# Sequence variants of a minibinder against an anti-sigma factor antagonist

The target is an anti-sigma factor antagonist from Bacillaceae.

Target sequence: MIHFSTKEENERLEVTFEGDLDIDSTEVIGEQLLPLMGKYKSVLINFEQVPFVDSSGIGLLLDMVQTLGEAGTDVTISHVQKDVQDVFELLQIPDILGEGVVI

Starting minibinder sequence: SNKRRNVRLTPAEKAQLDKDGDRLFDLIEKVNPEIVDHIIEIGETLIEKLKESDDPEVLETVEELEKAWNEAKSKREKVRVMFHLLNLYFAARR

Computed backbone of the complex, before any changes:
Amino acid sequence: MIHFSTKEENERLEVTFEGDLDIDSTEVIGEQLLPLMGKYKSVLINFEQVPFVDSSGIGLLLDMVQTLGEAGTDVTISHVQKDVQDVFELLQIPDILGEGVVI
Amino acid sequence: SNKRRNVRLTPAEKAQLDKDGDRLFDLIEKVNPEIVDHIIEIGETLIEKLKESDDPEVLETVEELEKAWNEAKSKREKVRVMFHLLNLYFAARR
Repeated sequence: MIHFSTKEENERLEVTFEGDLDIDSTEVIGEQLLPLMGKYKSVLINFEQVPFVDSSGIGLLLDMVQTLGEAGTDVTISHVQKDVQDVFELLQIPDILGEGVVI
Repeated sequence: SNKRRNVRLTPAEKAQLDKDGDRLFDLIEKVNPEIVDHIIEIGETLIEKLKESDDPEVLETVEELEKAWNEAKSKREKVRVMFHLLNLYFAARR
């Protein structure tokens, strides 16, 4: 399950994820994070403390980024750990999410 | 954190992976259907990587999944098998 903390700087929200991005993260992302992040022009999500993602977590991430993008919020994802980055590259997540999202 | 997941899955866990695969299929098909074909090609890459394992349980499981991969009749079915392969890949890495 993901836990998060936030820090607002100007019109940007910094979100730090902690824990596993998995099916148990559905309510946190859908009910807490999406409404909050949609209030900002840009959101940075720090993955430094995310050691694991599963297939459900990938789906949640894709849905979150697409939903925010349709609402006019730019999302970037940073500090992806090596093991998670390998999954992202294997599944071509940067291509699916679009240029400039995974940095 | 724990990067290992169970190599052998219960029927309930297998059913959950099928639901996760269907979810990813639906999301990607909505965004760009051409990406579905690319994701399907990843299944072949996962099979090759998993066959490099020293673990007899991983090797047995990937042989079963490769059979299911070759028997899959639709893109949705291939994505489901790809998700089982991905789960095995995570379990096998640590």

None of these binders has been made or assayed; their structures and binding effects are all computed predictions.

## 1. Ile28 to Ala

Compared with the starting design, the binder carrying Ile28 to Ala shows a predicted gain in affinity. In binder helix 2, both side chains lie against target Ile96, but with alanine the pose shifts. Binder Asp20 moves from target Ser56 to Gly59, binder Lys3 and Arg23 reach target Asp20 and Leu62 respectively, and binder Tyr89 leaves target Leu90. The smaller side chain may let the helix settle more favorably. The mutation is carried forward.

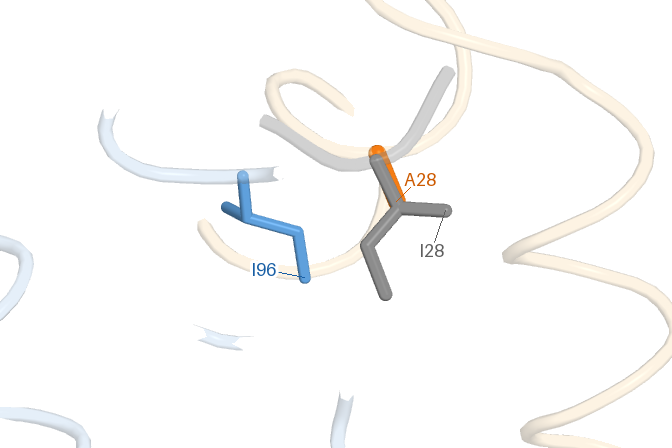
Ile28 to Ala beside target Ile96, with the old binder overlaid on the new pose, the old side chain gray, the new one orange and target residues blue. Here and below, any dashes link polar atoms that lie close in one sampled model; only those that persist from model to model count as bonds in the text.

## 2. Leu27 to Ile and Phe90 to Glu

Within the binder, changing Leu27 to Ile and Phe90 to Glu decreases predicted affinity. Ile27 retains the contacts with target Leu62 and Ile96 and adds Gln66. In helix 5, Phe90 rests against target Phe52, Asp54 and Val87, whereas glutamate only grazes Phe52, Val53 and Val87. A carboxylate probably suits this largely nonpolar patch poorly, especially near Asp54, although the two mutations are not separated. Neither is kept.

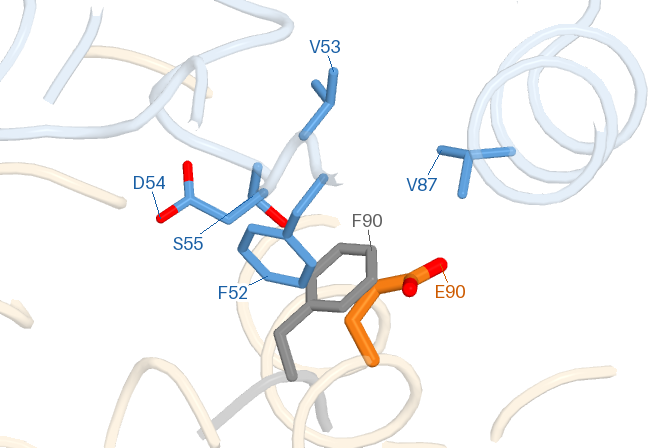
Phe90 to Glu, with target Phe52, Val53, Asp54 and Val87.

## 3. Leu17 to Gly

Leu17 to Gly appears to have no appreciable effect on predicted binding. The leucine, in helix 2, touches target Ser55, while glycine makes no lasting contact, and the hydrogen bonds from binder Phe83 and Asn87 to that serine are lost or rearranged. A leucine against a small polar residue may contribute little. Leu17 is retained.

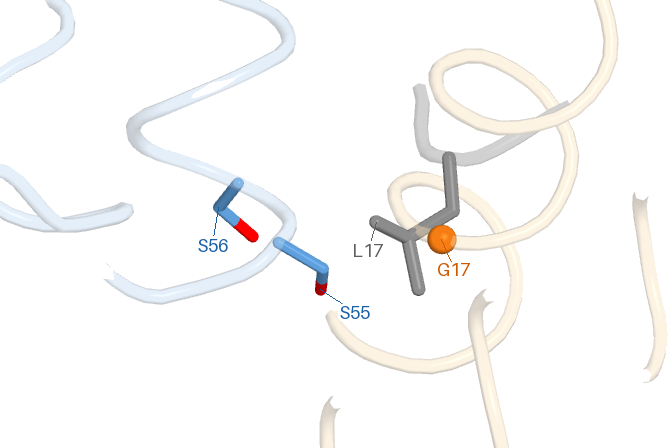
Leu17 to Gly near target Ser55 and Ser56.

## 4. Leu24 to Met and Met82 to Tyr

Relative to the best design so far, the binder carrying Leu24 to Met and Met82 to Tyr shows a loss of computed affinity. Met24 meets target Leu62 as the leucine does, but Tyr82 in helix 5 only brushes target Leu91, against which the methionine sits. Binder Leu27 and Ala28 also lose target Ile96. Looser hydrophobic packing may outweigh the contacts gained by binder Ile42 and Tyr89, though neither mutation can be blamed alone. Both are dropped.

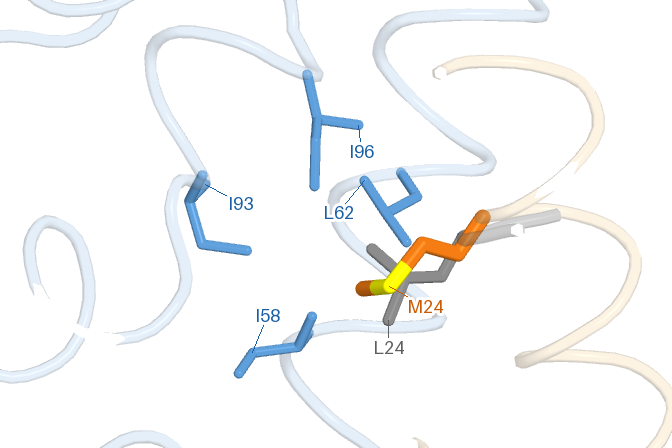
Leu24 to Met among target Ile58, Leu62, Ile93 and Ile96.

## 5. Leu27 to Asp and Phe90 to Tyr

Changing Leu27 to Asp and Phe90 to Tyr leaves the binder's predicted affinity about the same. Aspartate reduces the leucine's contacts with target Leu62 and Ile96 to a light touch. Tyr90 keeps an aromatic ring against target Phe52 and Val87, although it loses Asp54. Both changes may be tolerated, or their effects may offset each other. Neither is carried forward.

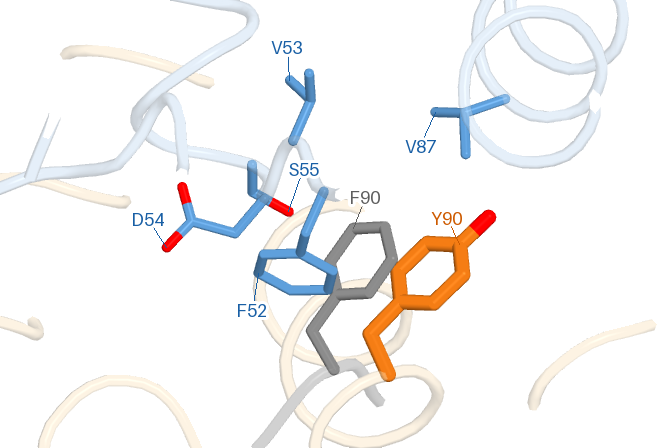
Phe90 to Tyr, with target Phe52, Asp54 and Val87.

## 6. Arg23 to Tyr

Arg23 to Tyr appears to make little difference to modelled binding. From helix 2, the arginine lies along target Leu62 and forms a salt bridge with Asp63. Tyrosine still touches Asp63 but cannot pair with its charge. The salt bridge may be worth little, or a new hydrogen bond from binder Asp20 to target Ser56 may compensate. Arg23 stays.

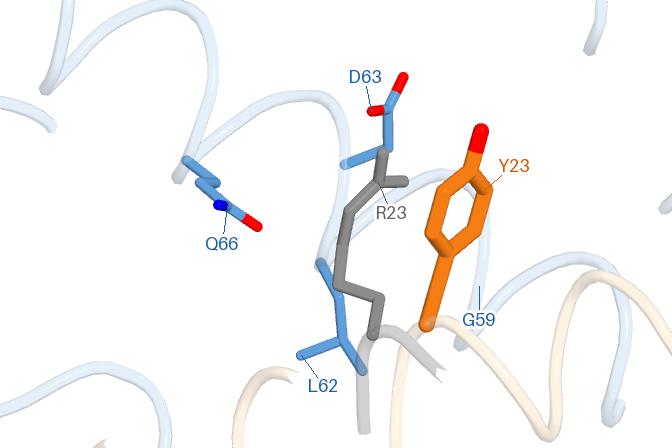
Arg23 to Tyr facing target Gly59, Leu62, Asp63 and Gln66.

## 7. Lys3 to Ser

Compared with the best design so far, the binder carrying Lys3 to Ser shows essentially no change in predicted affinity. The lysine in helix 1 forms a salt bridge with target Asp20, whereas the short, neutral serine has no stable partner. This ion pair seems dispensable, and it also disappears in several other designs that fare no differently. The mutation is not kept.

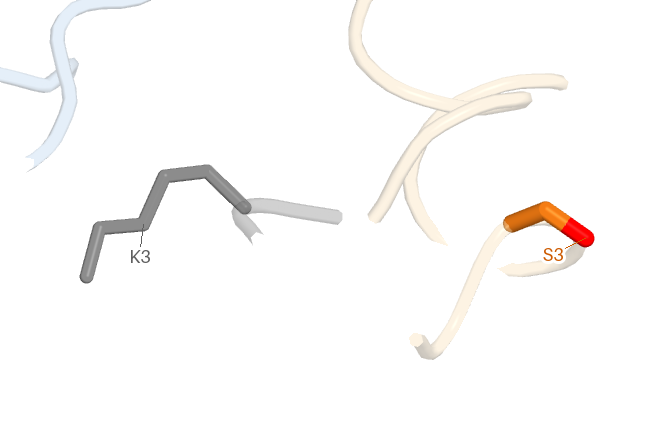
Lys3 to Ser, with the old binder overlaid on the new pose and no target residue near enough to draw.

## 8. Ala28 to Leu and Phe83 to Val

Together, Ala28 to Leu and Phe83 to Val decrease the binder's predicted affinity. Beforehand, Ala28 touches target Ile96, and Phe83 in helix 5 lies against target Ser55 and Ile58. The variant cannot be placed reliably on the target, so its contacts offer no explanation. Restored bulk at position 28 and the missing ring at position 83 are both plausible causes. The pair is discarded.

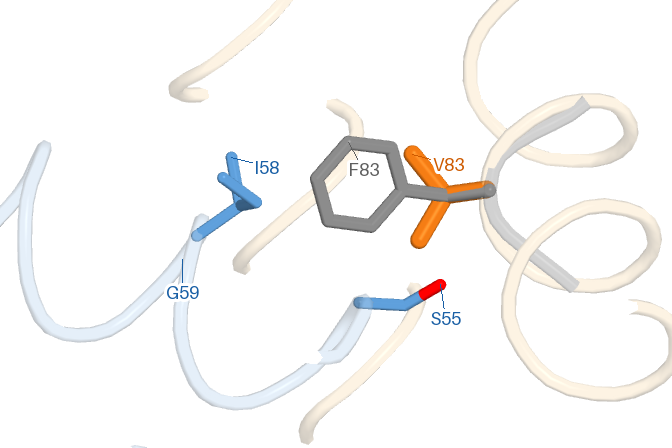
Phe83 to Val, with the variant superimposed on the earlier design's pose near target Ser55, Ile58 and Gly59.

## 9. Asp20 to Arg

Binder Asp20 to Arg appears to leave predicted binding unchanged. In helix 2, the aspartate touches target Gly59; the longer arginine also reaches Ser56 and Leu60 and hydrogen bonds to Thr26. Meanwhile binder Lys3 and Arg23 lose some packing. The added contacts bring no net benefit, perhaps because ordering a flexible side chain has a cost. The aspartate is retained.

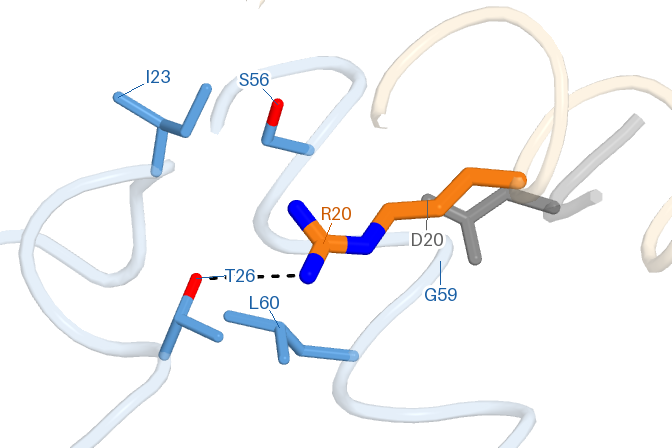
Binder Asp20 to Arg, with target Thr26, Ser56, Gly59 and Leu60.

## 10. Ile35 to Thr

Against the best design so far, the binder carrying Ile35 to Thr shows about the same computed affinity. The isoleucine in helix 3 spans target Gln92 and Ile96, while threonine keeps only Ile96. Its similarly branched, though more polar, side chain may preserve enough of the fit. Ile35 remains.

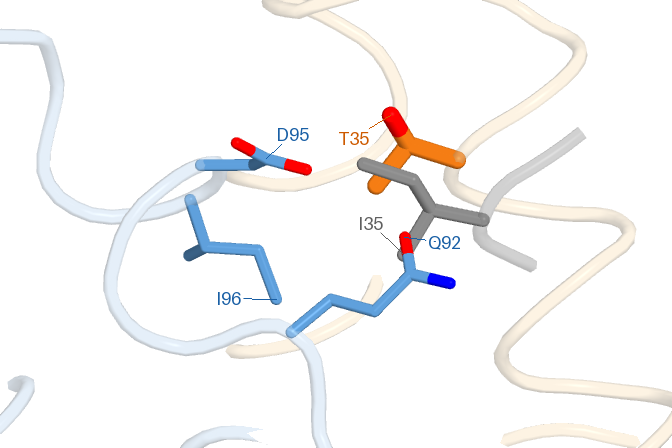
Ile35 to Thr beside target Gln92, Asp95 and Ile96.

## 11. Met82 to Val

Within the binder, Met82 to Val does not appreciably alter predicted affinity. Methionine reaches target Leu91, and the shorter valine has no persistent contact with the target. That interaction seems expendable, possibly because binder Leu86 also covers Leu91. Its weakening alone is therefore unlikely to explain design 4. Met82 is kept.

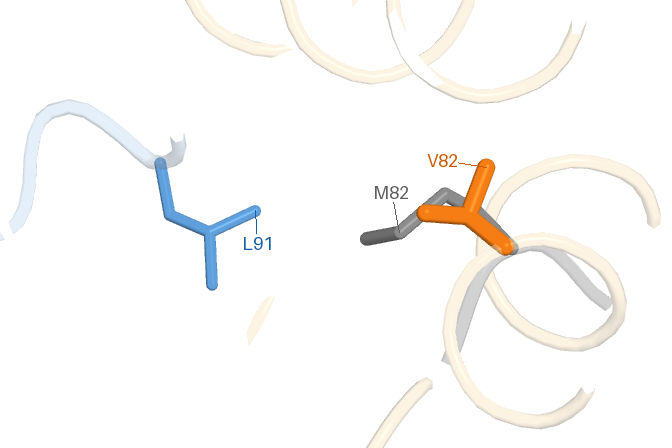
Met82 to Val near target Leu91.

## 12. His38 to Lys

His38 to Lys appears to have little effect on computed binding. Both side chains extend from helix 3 to target Gln92, but lysine lacks the histidine's hydrogen bond to the backbone of target Leu90. Such a bond may add little where water can replace it. The mutation is not adopted.

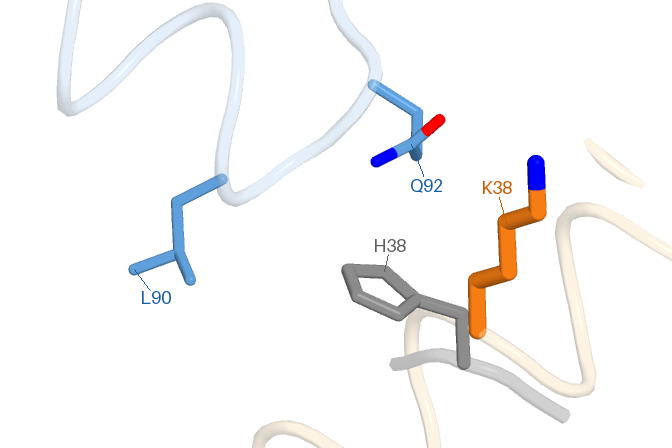
His38 to Lys, with target Leu90 and Gln92.

## 13. Phe90 to Leu

Compared with the best design so far, the binder carrying Phe90 to Leu shows a large gain in predicted affinity. Leucine meets the same target residues as phenylalanine, namely Phe52, Asp54 and Val87, so the contacts alone do not explain the result. One inference, consistent with the glutamate and tyrosine designs, is that this patch favors a nonpolar group and accommodates a compact one better than a ring. The mutation is carried forward alongside Ala28.

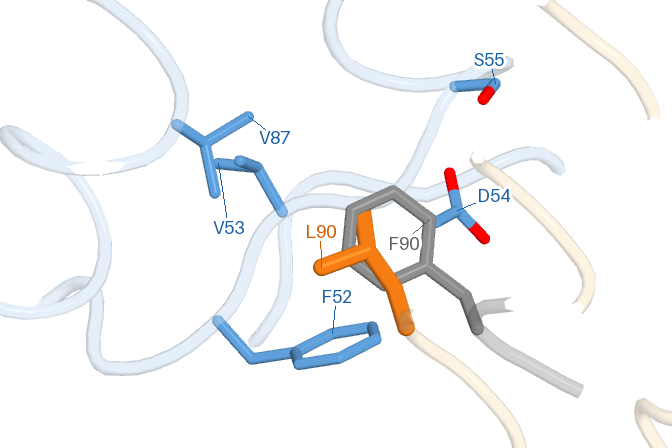
Phe90 to Leu, with target Phe52, Asp54 and Val87.

## 14. Leu27 to Gln and Phe83 to Gln

Changing Leu27 to Gln and Phe83 to Gln greatly decreases the binder's predicted affinity. Gln27 keeps target Leu62, loses Ile96 and hydrogen bonds to Gln66. Gln83 bonds to the backbone of target Ser55 but gives up the ring's contact with Ile58. The new polar interactions apparently fail to replace hydrophobic ones, although this design cannot apportion the loss between the mutations. Neither is kept.

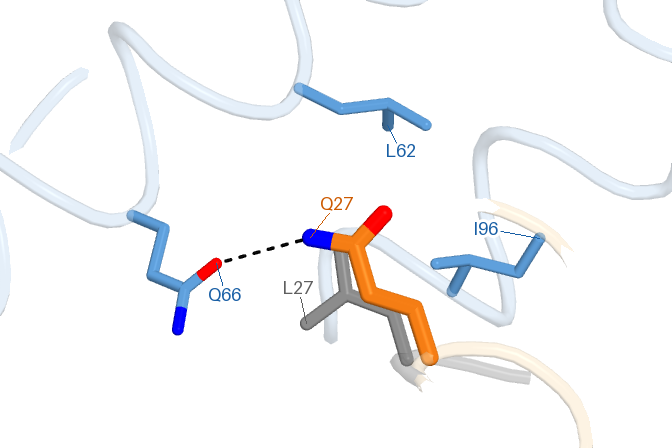
Leu27 to Gln among target Leu62, Gln66 and Ile96.

## 15. Phe83 to Ala

Phe83 to Ala appears to impair predicted binding severely. The backbone hydrogen bond to target Ser55 survives, but the methyl group cannot reproduce the ring's packing against Ser55 and Ile58. Binder Leu17 and Leu24 also lose target Ser55 and Leu62 respectively. This single mutation isolates the importance of the side chain, which may help seat helix 2 as well. Phe83 stays.

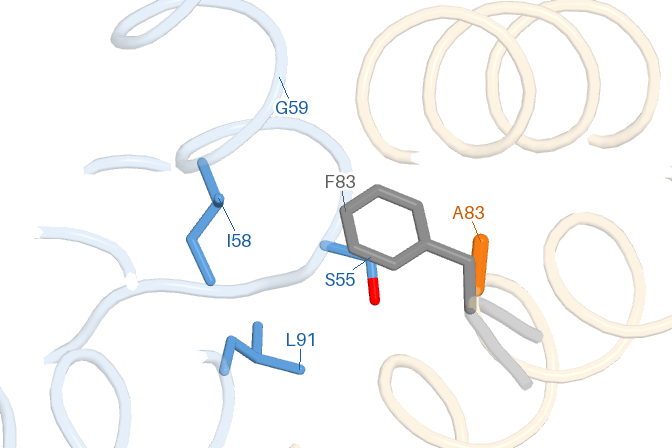
Phe83 to Ala, with target Ser55, Ile58, Gly59 and Leu91.

## 16. Phe83 to Thr

Relative to the best design so far, the binder carrying Phe83 to Thr shows a large loss of modelled affinity. Again the backbone bond persists while packing against target Ser55 and Ile58 disappears, and binder Leu90 also loses target Val87. With the valine, glutamine and alanine designs, this suggests that the site needs a large hydrophobic side chain. The mutation is discarded.

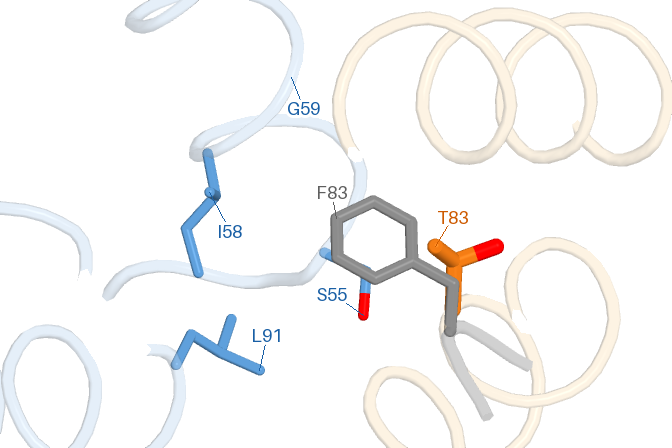
Phe83 to Thr, with target Ser55, Ile58, Gly59 and Leu91.

## 17. Ile39 to Tyr and Ala91 to Val

Within the binder, Ile39 to Tyr and Ala91 to Val together increase predicted affinity. Ile39 in helix 3 scarcely reaches target Leu91, whereas tyrosine lies against it and hydrogen bonds to its backbone. In helix 5, Val91 lightly touches target Phe52 and Asp54, where alanine makes no regular contact. Binder Leu27 and Ala28 lose target Ile96. The tyrosine's combination of ring and hydroxyl offers a plausible explanation, but its contribution is not isolated. Both mutations are carried forward.

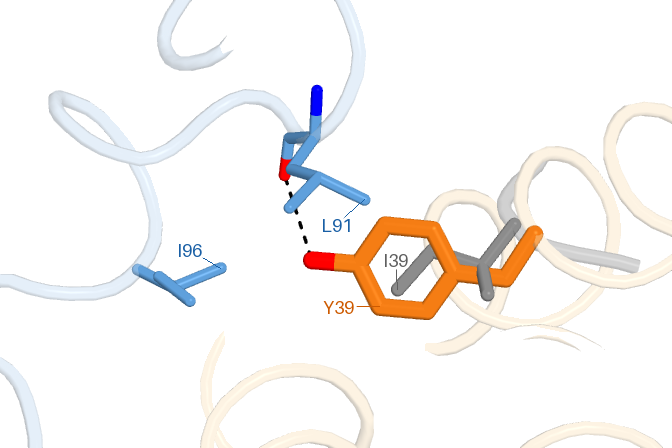
Ile39 to Tyr beside target Leu91 and Ile96.

## 18. Leu86 to Phe

Leu86 to Phe appears to have no net effect on predicted binding. The leucine in helix 5 contacts target Leu91, and the larger ring extends to target Val87 and Leu90 as well. Binder Ile42, however, loses target Leu90, so the ring may mostly redistribute packing. Leu86 is retained.

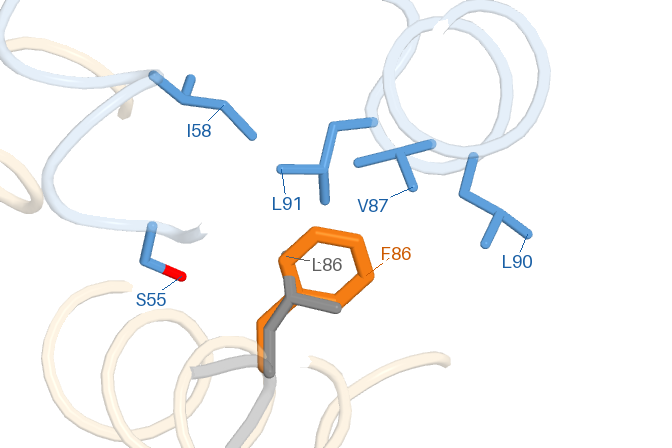
Leu86 to Phe among target Val87, Leu90 and Leu91.

## What the predictions favor

The best design overall is design 17, which carries Ile28 to Ala, Ile39 to Tyr, Phe90 to Leu and Ala91 to Val. It is predicted to bind far better than the starting design, and its interface is modelled with confidence.

Final sequence: SNKRRNVRLTPAEKAQLDKDGDRLFDLAEKVNPEIVDHYIEIGETLIEKLKESDDPEVLETVEELEKAWNEAKSKREKVRVMFHLLNLYLVARR

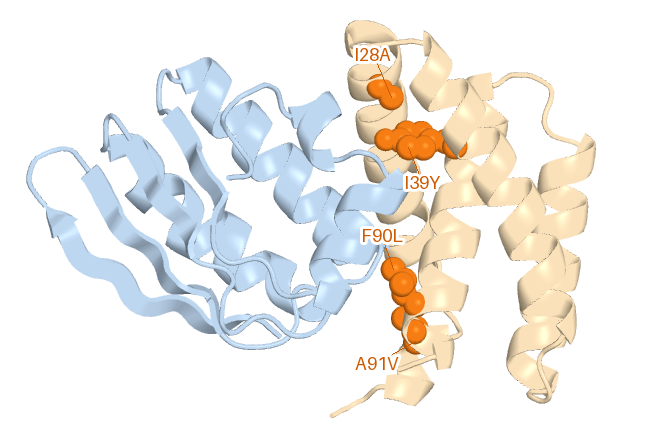
The final complex, with the target pale blue, the binder pale orange and the side chains that differ from the start as orange spheres.

The predictions favor well-fitted hydrophobic side chains on binder helix 5: phenylalanine at position 83 against target Ser55 and Ile58, and leucine at position 90 against target Phe52, Asp54 and Val87. They also prefer a small residue at binder position 28. Tyrosine at position 39, bonded to the backbone of target Leu91, is favored in combination with valine at binder position 91.

Binder positions 3, 17, 20, 23, 35, 38, 82 and 86 each tolerate the single mutation examined, without predicted benefit, so extra contacts alone are a poor guide. The clearest change to avoid is a smaller or polar residue at position 83. Bulk at position 28 is also disfavored, as are the combinations of Ile27 with Glu90 and Met24 with Tyr82.